Researcher: How does a binder cover a surface where oily side chains lie among charged residues and loop backbone, without stranding a polar group? That is the problem on our target, the integrase DNA-binding domain-containing protein from Rickettsia felis, and our binder is a nanobody.

The target sequence, possibly a single domain of the protein: MRKQPLYFNFTKNNLLKIEPPREKRTLYKDTKEKGLVLIVSYGGSKTFYLAQMVKDEYKRIKLGRFPDLPVEEARLMSTPVEK

The starting nanobody: QVQLVESGGGLVQPGGSLRLSCAASGSTSRIFTMGWYRQAPGKQRELVAHIFRSGSTRYADSVKGRFTISRDNAKNTVYLQMNSLKPEDTAVYYCNEIRRPTLSEIGRGSEPYESWGQGTQVTVSS

Computed backbone of the complex, before any changes:
Amino acid sequence: MRKQPLYFNFTKNNLLKIEPPREKRTLYKDTKEKGLVLIVSYGGSKTFYLAQMVKDEYKRIKLGRFPDLPVEEARLMSTPVEK
Amino acid sequence: QVQLVESGGGLVQPGGSLRLSCAASGSTSRIFTMGWYRQAPGKQRELVAHIFRSGSTRYADSVKGRFTISRDNAKNTVYLQMNSLKPEDTAVYYCNEIRRPTLSEIGRGSEPYESWGQGTQVTVSS
């Protein structure tokens, strides 16, 4: 029985090992990029989100689906764009 | 916002080549990812290729070695060079872009924008 902790360093290999949850979607958080979250659905899809507190609300913004969006690119998308 | 205009589709024989273009206009400075998806009749839309702001590229397994995505930043245009075309490549090809939202946009409740072109038909037939 192999479980991924909910907080871990997102790598391609670690994300590939995540199995679909049996009952409810599971939310994982990257230790390297604050706010980067992976949600694994019941059907097994793995989707990156940016999670931030905005105006006293917790919001998740979809970034893209693993592995089409690689971890490194998801991390770059999680960094605020300079103005 | 961002407008995407595809061109370059058409009818081609198996083994032939086509080059698709997707020109982006409007608020293009925050475009993070551009790419191509395709949808054949009765099938779900599937990823063909992405090019990221970093310059990195990703391809669907079914097109690796045959298709090449590239970008001309001066023209805000991405290209899909399609070589060794097969009948199973027949589909409507859609250009897509994803913009990185600013903290201000998130604060206003705006979503990260992804924009789609209207699609261009590629038909590979004898």

Modeller: Every structure here is a computed complex, and every binding outcome is a prediction drawn from it, with nothing measured. Residues are numbered sequentially along each chain, without an antibody scheme. Replacements are always in the binder, whose starting version has no reliable pose on the target.

Researcher: What does Ile98Thr, in the CDR3 loop, do?

Modeller: Predicted binding is about the same. Threonine keeps the branched shape while adding a hydroxyl, but the binder's placement stays uncertain, so the starting design remains the current lead.

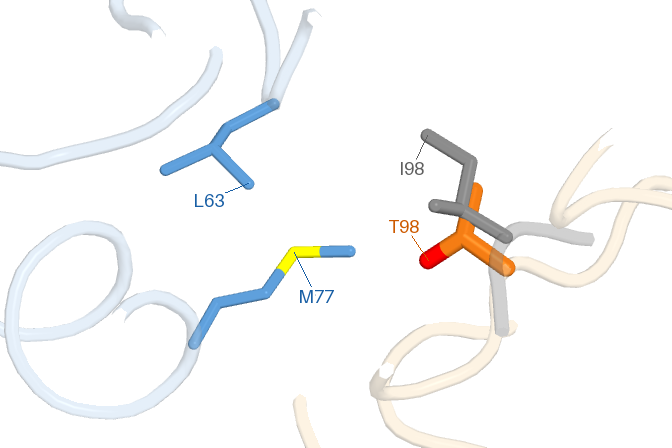
Ile98Thr near target Leu63 and Met77, with the old side chain gray, the new one orange and target residues blue. Each close-up shows one of several predicted models, with close polar atoms joined by dashes; only those that persist from model to model count as bonds in the text.

Researcher: And Arg58Lys, in CDR2?

Modeller: The calculation has no real preference. Both residues are positive, neither version docks convincingly, and Arg58 stays.

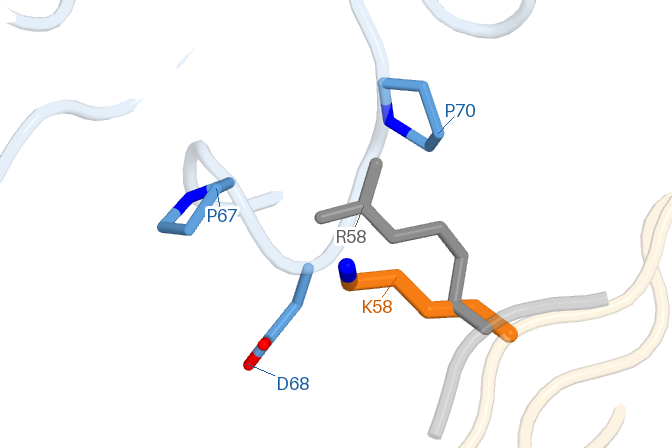
Arg58Lys with target Pro67, Asp68 and Pro70.

Researcher: What about Arg30His, in CDR1?

Modeller: Again, predicted binding hardly moves. Trading a long cation for a mostly neutral ring leaves the pose unresolved, and the replacement is not kept.

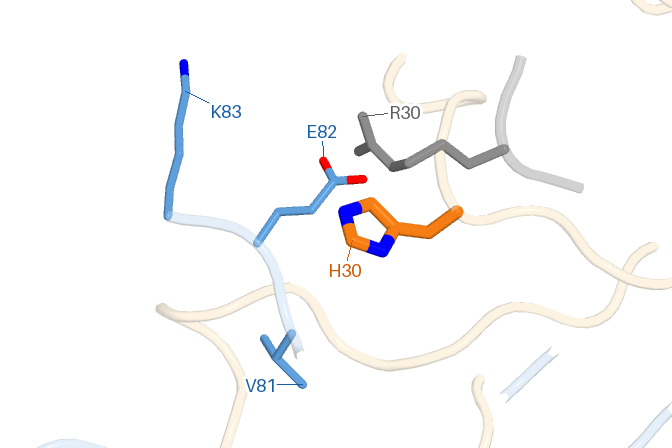
Arg30His with target Val81, Glu82 and Lys83.

Researcher: How does Pro101Asp fare in CDR3?

Modeller: It is disfavored by the calculation. It removes a backbone constraint and adds a negative charge, but with no dependable pose on either side, contacts cannot say which matters. Pro101 stays.

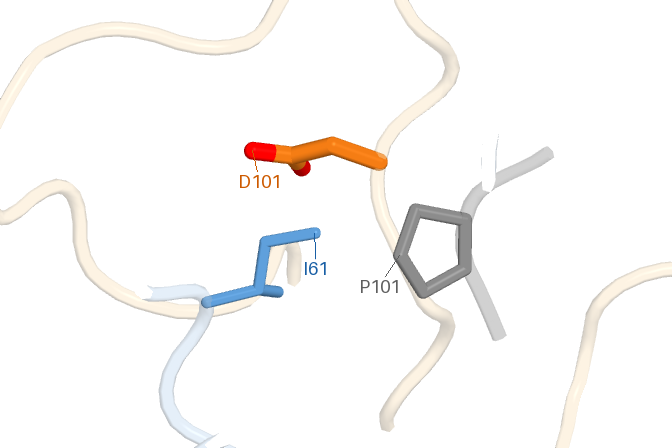
Pro101Asp with target Ile61.

Researcher: Still in CDR3, what comes of Ile98Lys?

Modeller: Predicted binding is stronger, and this becomes the current lead. The binder now takes a defined pose, although Lys98 makes no consistent contact with the target. Since threonine made no difference here, lysine's length or charge may help indirectly, perhaps by shaping the loop.

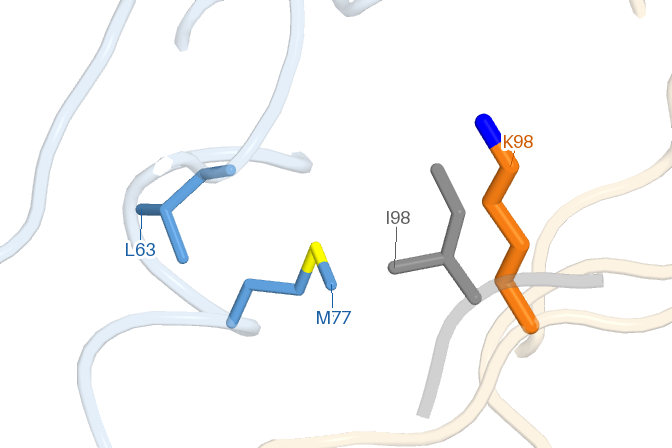
Ile98Lys with target Leu63 and Met77.

Researcher: The next round combines Phe32Leu/Thr33Ile/Phe52Tyr, across CDR1 and CDR2. What happens?

Modeller: The calculation favors the set, and all three are carried forward. Phe32 lay against the target's helical Glu73, Leu76 and Met77, while the smaller Leu32 rests on Leu76. Ile33 packs against target Glu73, where threonine had no lasting contact. Phe52 touched target Leu69, Pro70 and Glu73; Tyr52 keeps Pro70 and hydrogen-bonds to the backbone of Asp68, as its added hydroxyl allows.

The surrounding network shifts too. Binder Ser54 and Ser56 lose their hydrogen bonds to Glu73, and Arg58 trades a hydrogen bond with the Pro67 backbone for a salt bridge with Asp68. Binder His50 now packs on Asp68 and bonds to its backbone. Gathering polar partners around Asp68 may be the benefit, but no single replacement can take the credit.

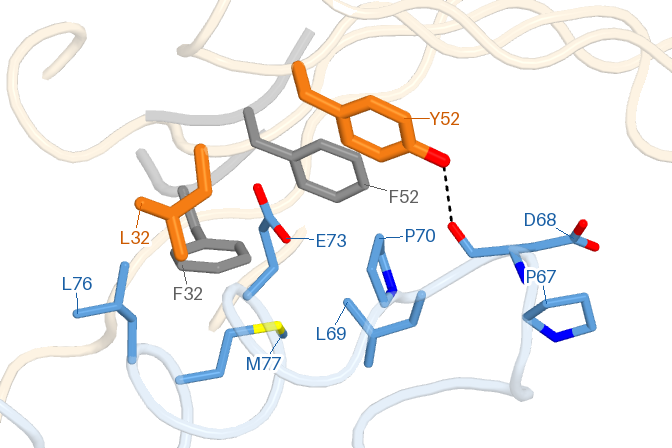
Phe52Tyr and Phe32Leu with target Asp68, Pro70, Glu73, Leu76 and Met77.

Researcher: What does Leu32Ser do in CDR1?

Modeller: Predicted binding is far weaker, so Leu32 stays. Leucine made a nonpolar contact with target Leu76, and with serine the pose is no longer trustworthy. A short polar side chain probably cannot cover that oily spot.

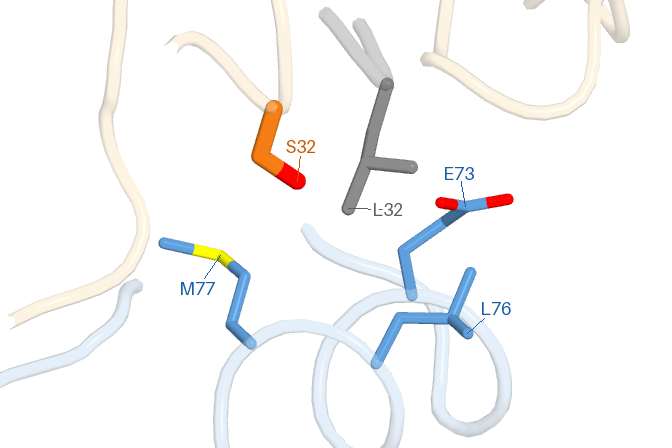
Leu32Ser with target Glu73, Leu76 and Met77.

Researcher: And Leu32Phe/Ile106Pro/Tyr113Pro, in CDR1 and CDR3?

Modeller: That combination is strongly disfavored by the calculation and is dropped. In the current lead, Leu32 meets target Leu76, and Ile106 meets Ile61 and Pro80. Tyr113 covers target Ile61, Lys62, Leu63 and Met77, and hydrogen-bonds to the Lys62 backbone. The variant has no settled pose. The prolines could distort CDR3 while removing packing surface, and Phe32 was compatible with an earlier pose, but the effects cannot be separated.

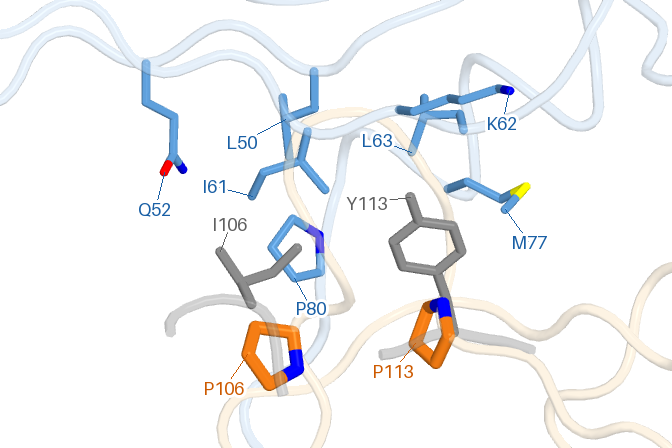
Ile106Pro and Tyr113Pro, overlaid on the earlier design's pose, with target Ile61, Lys62, Leu63, Met77 and Pro80.

Researcher: How about Leu32Val/Arg100Leu/Ser110Thr, in the same two loops?

Modeller: Predicted binding falls sharply, and the current lead stands. Arg100 lay along target Leu76 and Val81 and hydrogen-bonded to Thr79, including its backbone, whereas Ser110 only grazed Ile61. No clear pose survives. A leucine side chain at 100 cannot donate hydrogen bonds, and Val32 may fall short of Leu76, so either could contribute.

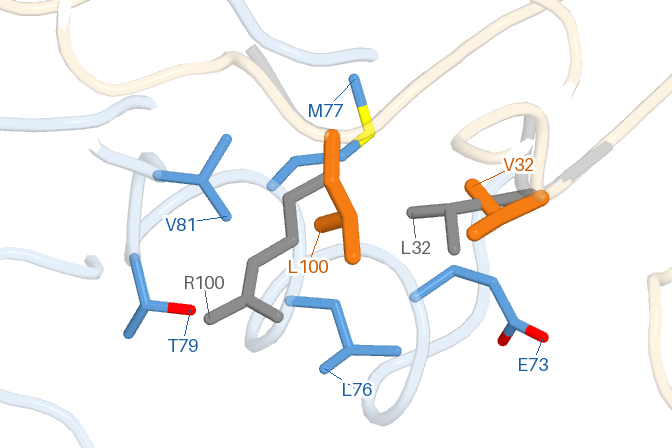
Arg100Leu and Leu32Val, superimposed on the earlier design's pose, with target Leu76, Thr79 and Val81.

Researcher: What does Arg100Trp do by itself in CDR3?

Modeller: The calculation disfavors it heavily, so Arg100 is retained. The model can no longer place the binder with confidence. Arginine offers a flexible stem for target Leu76 and Val81 and a polar tip suited to Thr79, and a rigid, bulky indole probably cannot serve both roles.

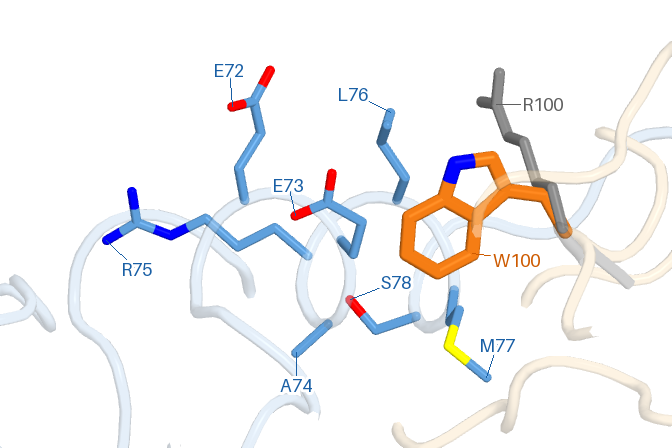
Arg100Trp, laid onto the earlier design's pose, with target residues Glu72 through Ser78.

Researcher: What happens with Arg30Tyr/Leu32Phe/Ile33Phe, all in CDR1?

Modeller: Predicted binding is far weaker, and none of the three is kept. Arg30 only skimmed target Val81 and Lys83, while Leu32 and Ile33 sat against the helix at Leu76 and Glu73. With three aromatic rings in their place, the binder has no dependable pose. The added bulk may crowd the helix or reshape the loop, but this round cannot single out one replacement.

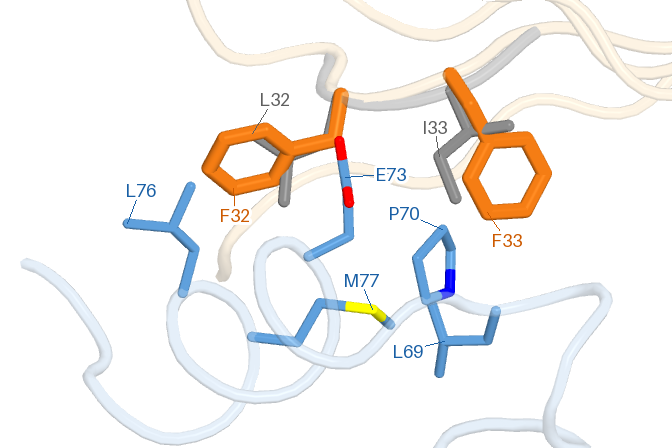
Leu32Phe and Ile33Phe, overlaid on the earlier design's pose, with target Leu69, Pro70, Glu73, Leu76 and Met77.

Researcher: And Arg100Lys, back in CDR3?

Modeller: Predicted binding is weaker, though the drop is smaller than with tryptophan. Lysine preserves the packing on target Leu76 and Val81 and the hydrogen bonds to Thr79. Elsewhere, binder Leu32 picks up Met77 while Thr102 loses Lys83. These contacts do not clearly explain the loss; arginine's broad guanidinium group may simply fit better, and Arg100 stays.

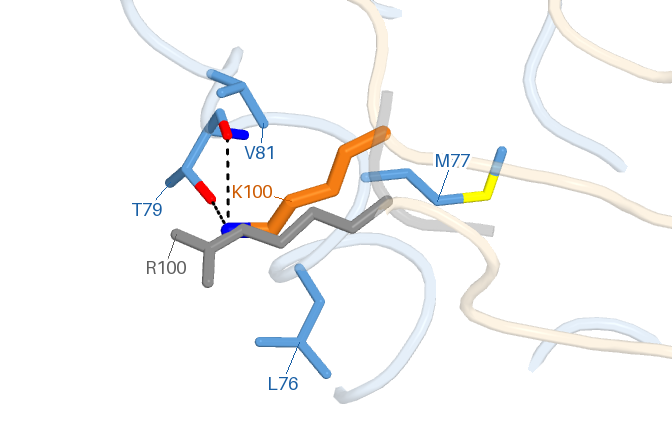
Arg100Lys with target Leu76, Met77, Thr79 and Val81.

Researcher: What comes of Pro101Thr, next door in CDR3?

Modeller: It is disfavored by the calculation, and Pro101 remains. Proline nestles against target Met77 and Pro80, and its backbone hydrogen-bonds with that of Val81. With threonine the pose becomes uncertain. I infer that the ring both supplies nonpolar surface and holds the backbone in position for that bond.

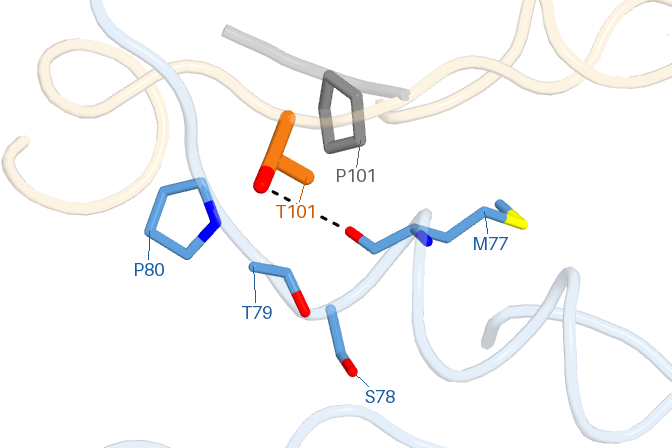
Pro101Thr with target Met77, Ser78, Thr79 and Pro80.

Researcher: What about Arg58Ile, in CDR2?

Modeller: Predicted binding weakens, so it is not adopted. Arg58 packed on target Pro67 and formed a salt bridge with Asp68, while the shorter, uncharged isoleucine holds no stable contact. Losing the charge pair is the likely cost. Lysine made no difference earlier, but that was in a design without a defined pose.

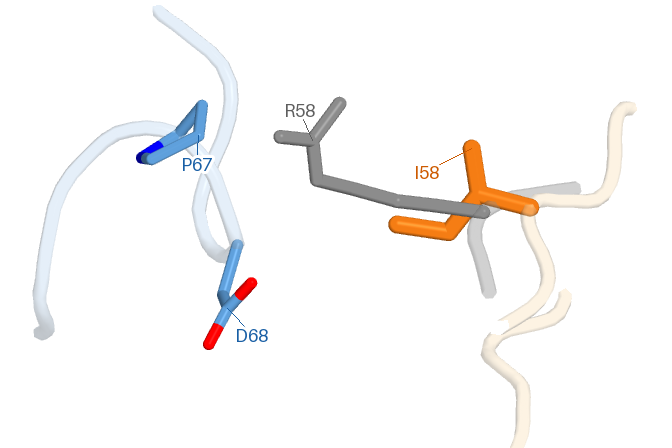
Arg58Ile with target Pro67 and Asp68.

Researcher: How does Glu111Asp fare in CDR3?

Modeller: Predicted binding is much stronger, making this the current lead. Neither residue is in steady contact with the target, and the charge is unchanged. Elsewhere, binder Leu32 gains packing on target Glu73, and Tyr113 reaches Leu50. The shorter side chain may adjust the loop so that Tyr113 seats better, though the contacts do not establish why the gain is so large.

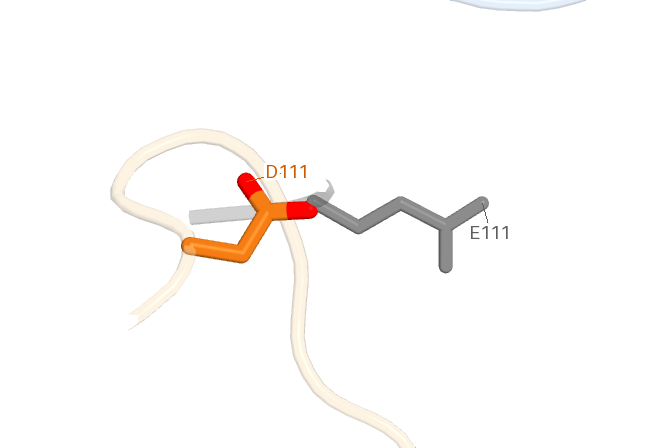
Glu111Asp, with no target residue close enough to be drawn.

Researcher: And Tyr113Gly, further along CDR3?

Modeller: This is strongly disfavored by the calculation, and Tyr113 stays. Its ring covered the target's strand residues Leu50, Ile61 and Leu63 along with Met77, and glycine keeps none of that. Binder Leu32 and Ile33 also lose Glu73, and Lys98 loses Met77. New packing of Arg30 on Val81, Leu32 on Met77 and Tyr52 on Glu73 apparently cannot make up for the uncovered hydrophobic patch.

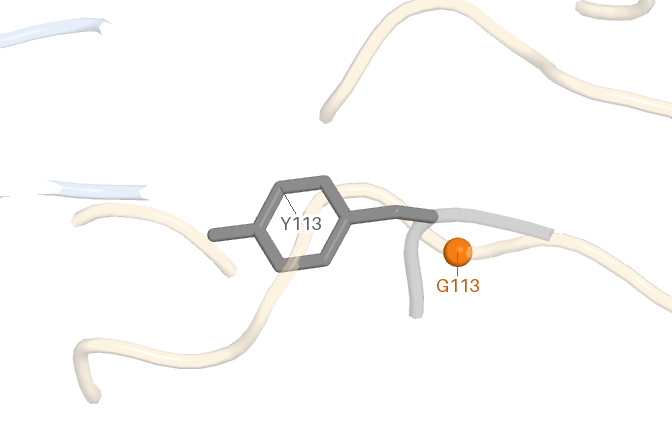
Tyr113Gly, with the old binder laid onto the new pose and no target residue near enough to be drawn.

Researcher: What does Pro101Asn do in CDR3?

Modeller: It makes predicted binding far weaker and is set aside. Proline's packing on target Met77 and Pro80 and its backbone bond to Val81 give way to an unreliable pose. Aspartate, threonine and asparagine are all more polar and less constrained than proline, so their losses fit a need for a rigid, nonpolar residue.

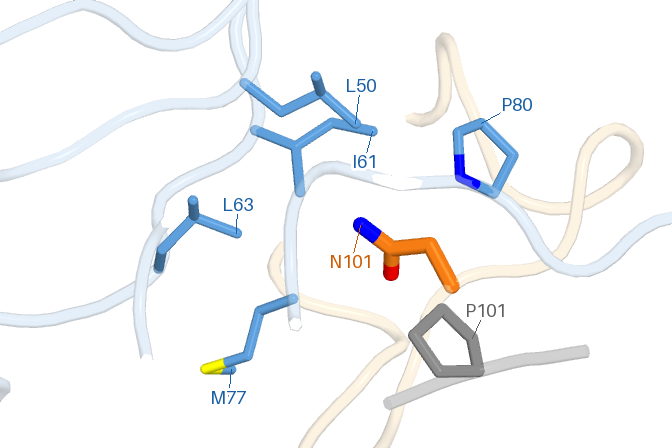
Pro101Asn with target Ile61, Leu63, Met77 and Pro80.

Researcher: How about Arg99Asp, also in CDR3?

Modeller: The calculation disfavors it by a wide margin, so Arg99 is kept. Arginine only brushes target Met77, yet aspartate leaves the binder without a clear placement. So slight a contact does not explain this; reversing the charge may upset the loop or its attraction to the target's acidic residues.

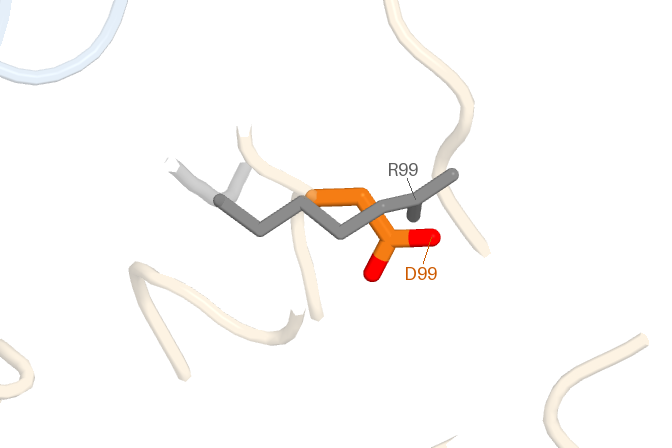
Arg99Asp, with no target residue within drawing range.

Researcher: What happens with Ile33Ser/Tyr52Glu/Tyr113Arg, spread over all three CDRs?

Modeller: Predicted binding is much weaker, and the current lead is unchanged. Ser33 hydrogen-bonds to target Glu73, where isoleucine packed. Glu52 gives up tyrosine's contacts with Asp68 and Pro70 and puts a negative charge near Glu73. Binder His50 also loses its hold on Asp68, as does the Arg58 salt bridge. Arg113 still covers target Ile61, Leu63 and Met77 and bonds to the Met77 backbone, but misses Leu50, while Leu32 gains Met77. Repulsion and the broken Asp68 network are plausible causes, although no replacement is isolated.

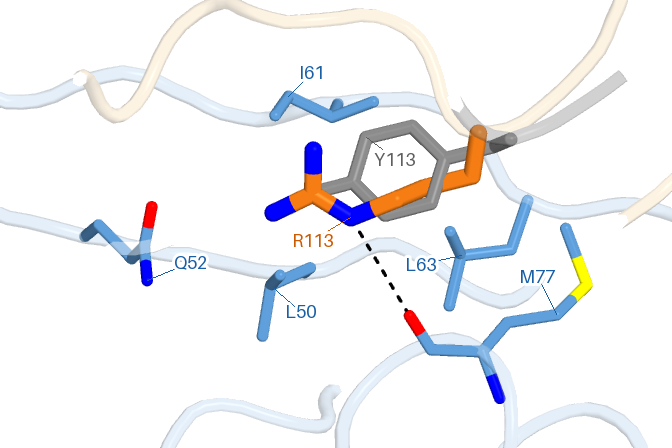
Tyr113Arg with target Leu50, Gln52, Ile61, Leu63 and Met77.

Researcher: Which design comes out best overall?

Modeller: The one carrying Phe32Leu/Thr33Ile/Phe52Tyr/Ile98Lys/Glu111Asp. Its predicted binding is far stronger than the start's, and its modelled interface is confident.

Its sequence: QVQLVESGGGLVQPGGSLRLSCAASGSTSRILIMGWYRQAPGKQRELVAHIYRSGSTRYADSVKGRFTISRDNAKNTVYLQMNSLKPEDTAVYYCNEKRRPTLSEIGRGSDPYESWGQGTQVTVSS

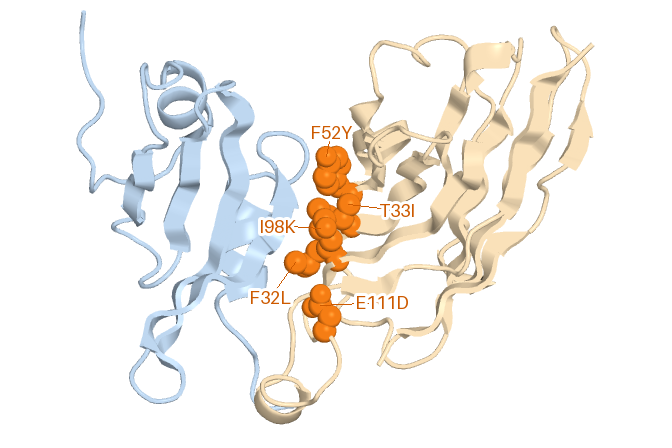
The whole final complex, with the target pale blue, the binder pale orange and side chains that differ from the start as orange spheres.

Researcher: So what does this target want from a binder?

Modeller: The predictions favor nonpolar cover with carefully placed polar anchors. A large side chain, Tyr113 here, spans target Leu50, Ile61, Leu63 and Met77, while Leu32 and Ile33 lie against the helix at Leu76 and Glu73. At the target's C-terminal loop, they favor a long hydrogen-bond donor, Arg100, for Thr79 and a rigid Pro101 against Met77 and Pro80. Binder Pro101 and Leu103 pair with the Val81 backbone, with Thr102 and Ile106 packing nearby. Target Asp68 is met by a positive Arg58, hydrogen bonds from His50 and Tyr52, and packing from framework Leu47. Lys98, Arg99 and Asp111 are also preferred despite little or no direct contact.

The predictions argue against serine at 32, glycine at 113, tryptophan or even lysine at 100, polar substitutes for Pro101, and removing the positive charge at 58 or reversing it at 99. An acid near target Glu73, clustered aromatic rings in CDR1 and extra prolines in CDR3 also look unfavorable, though that evidence comes only from combined replacements.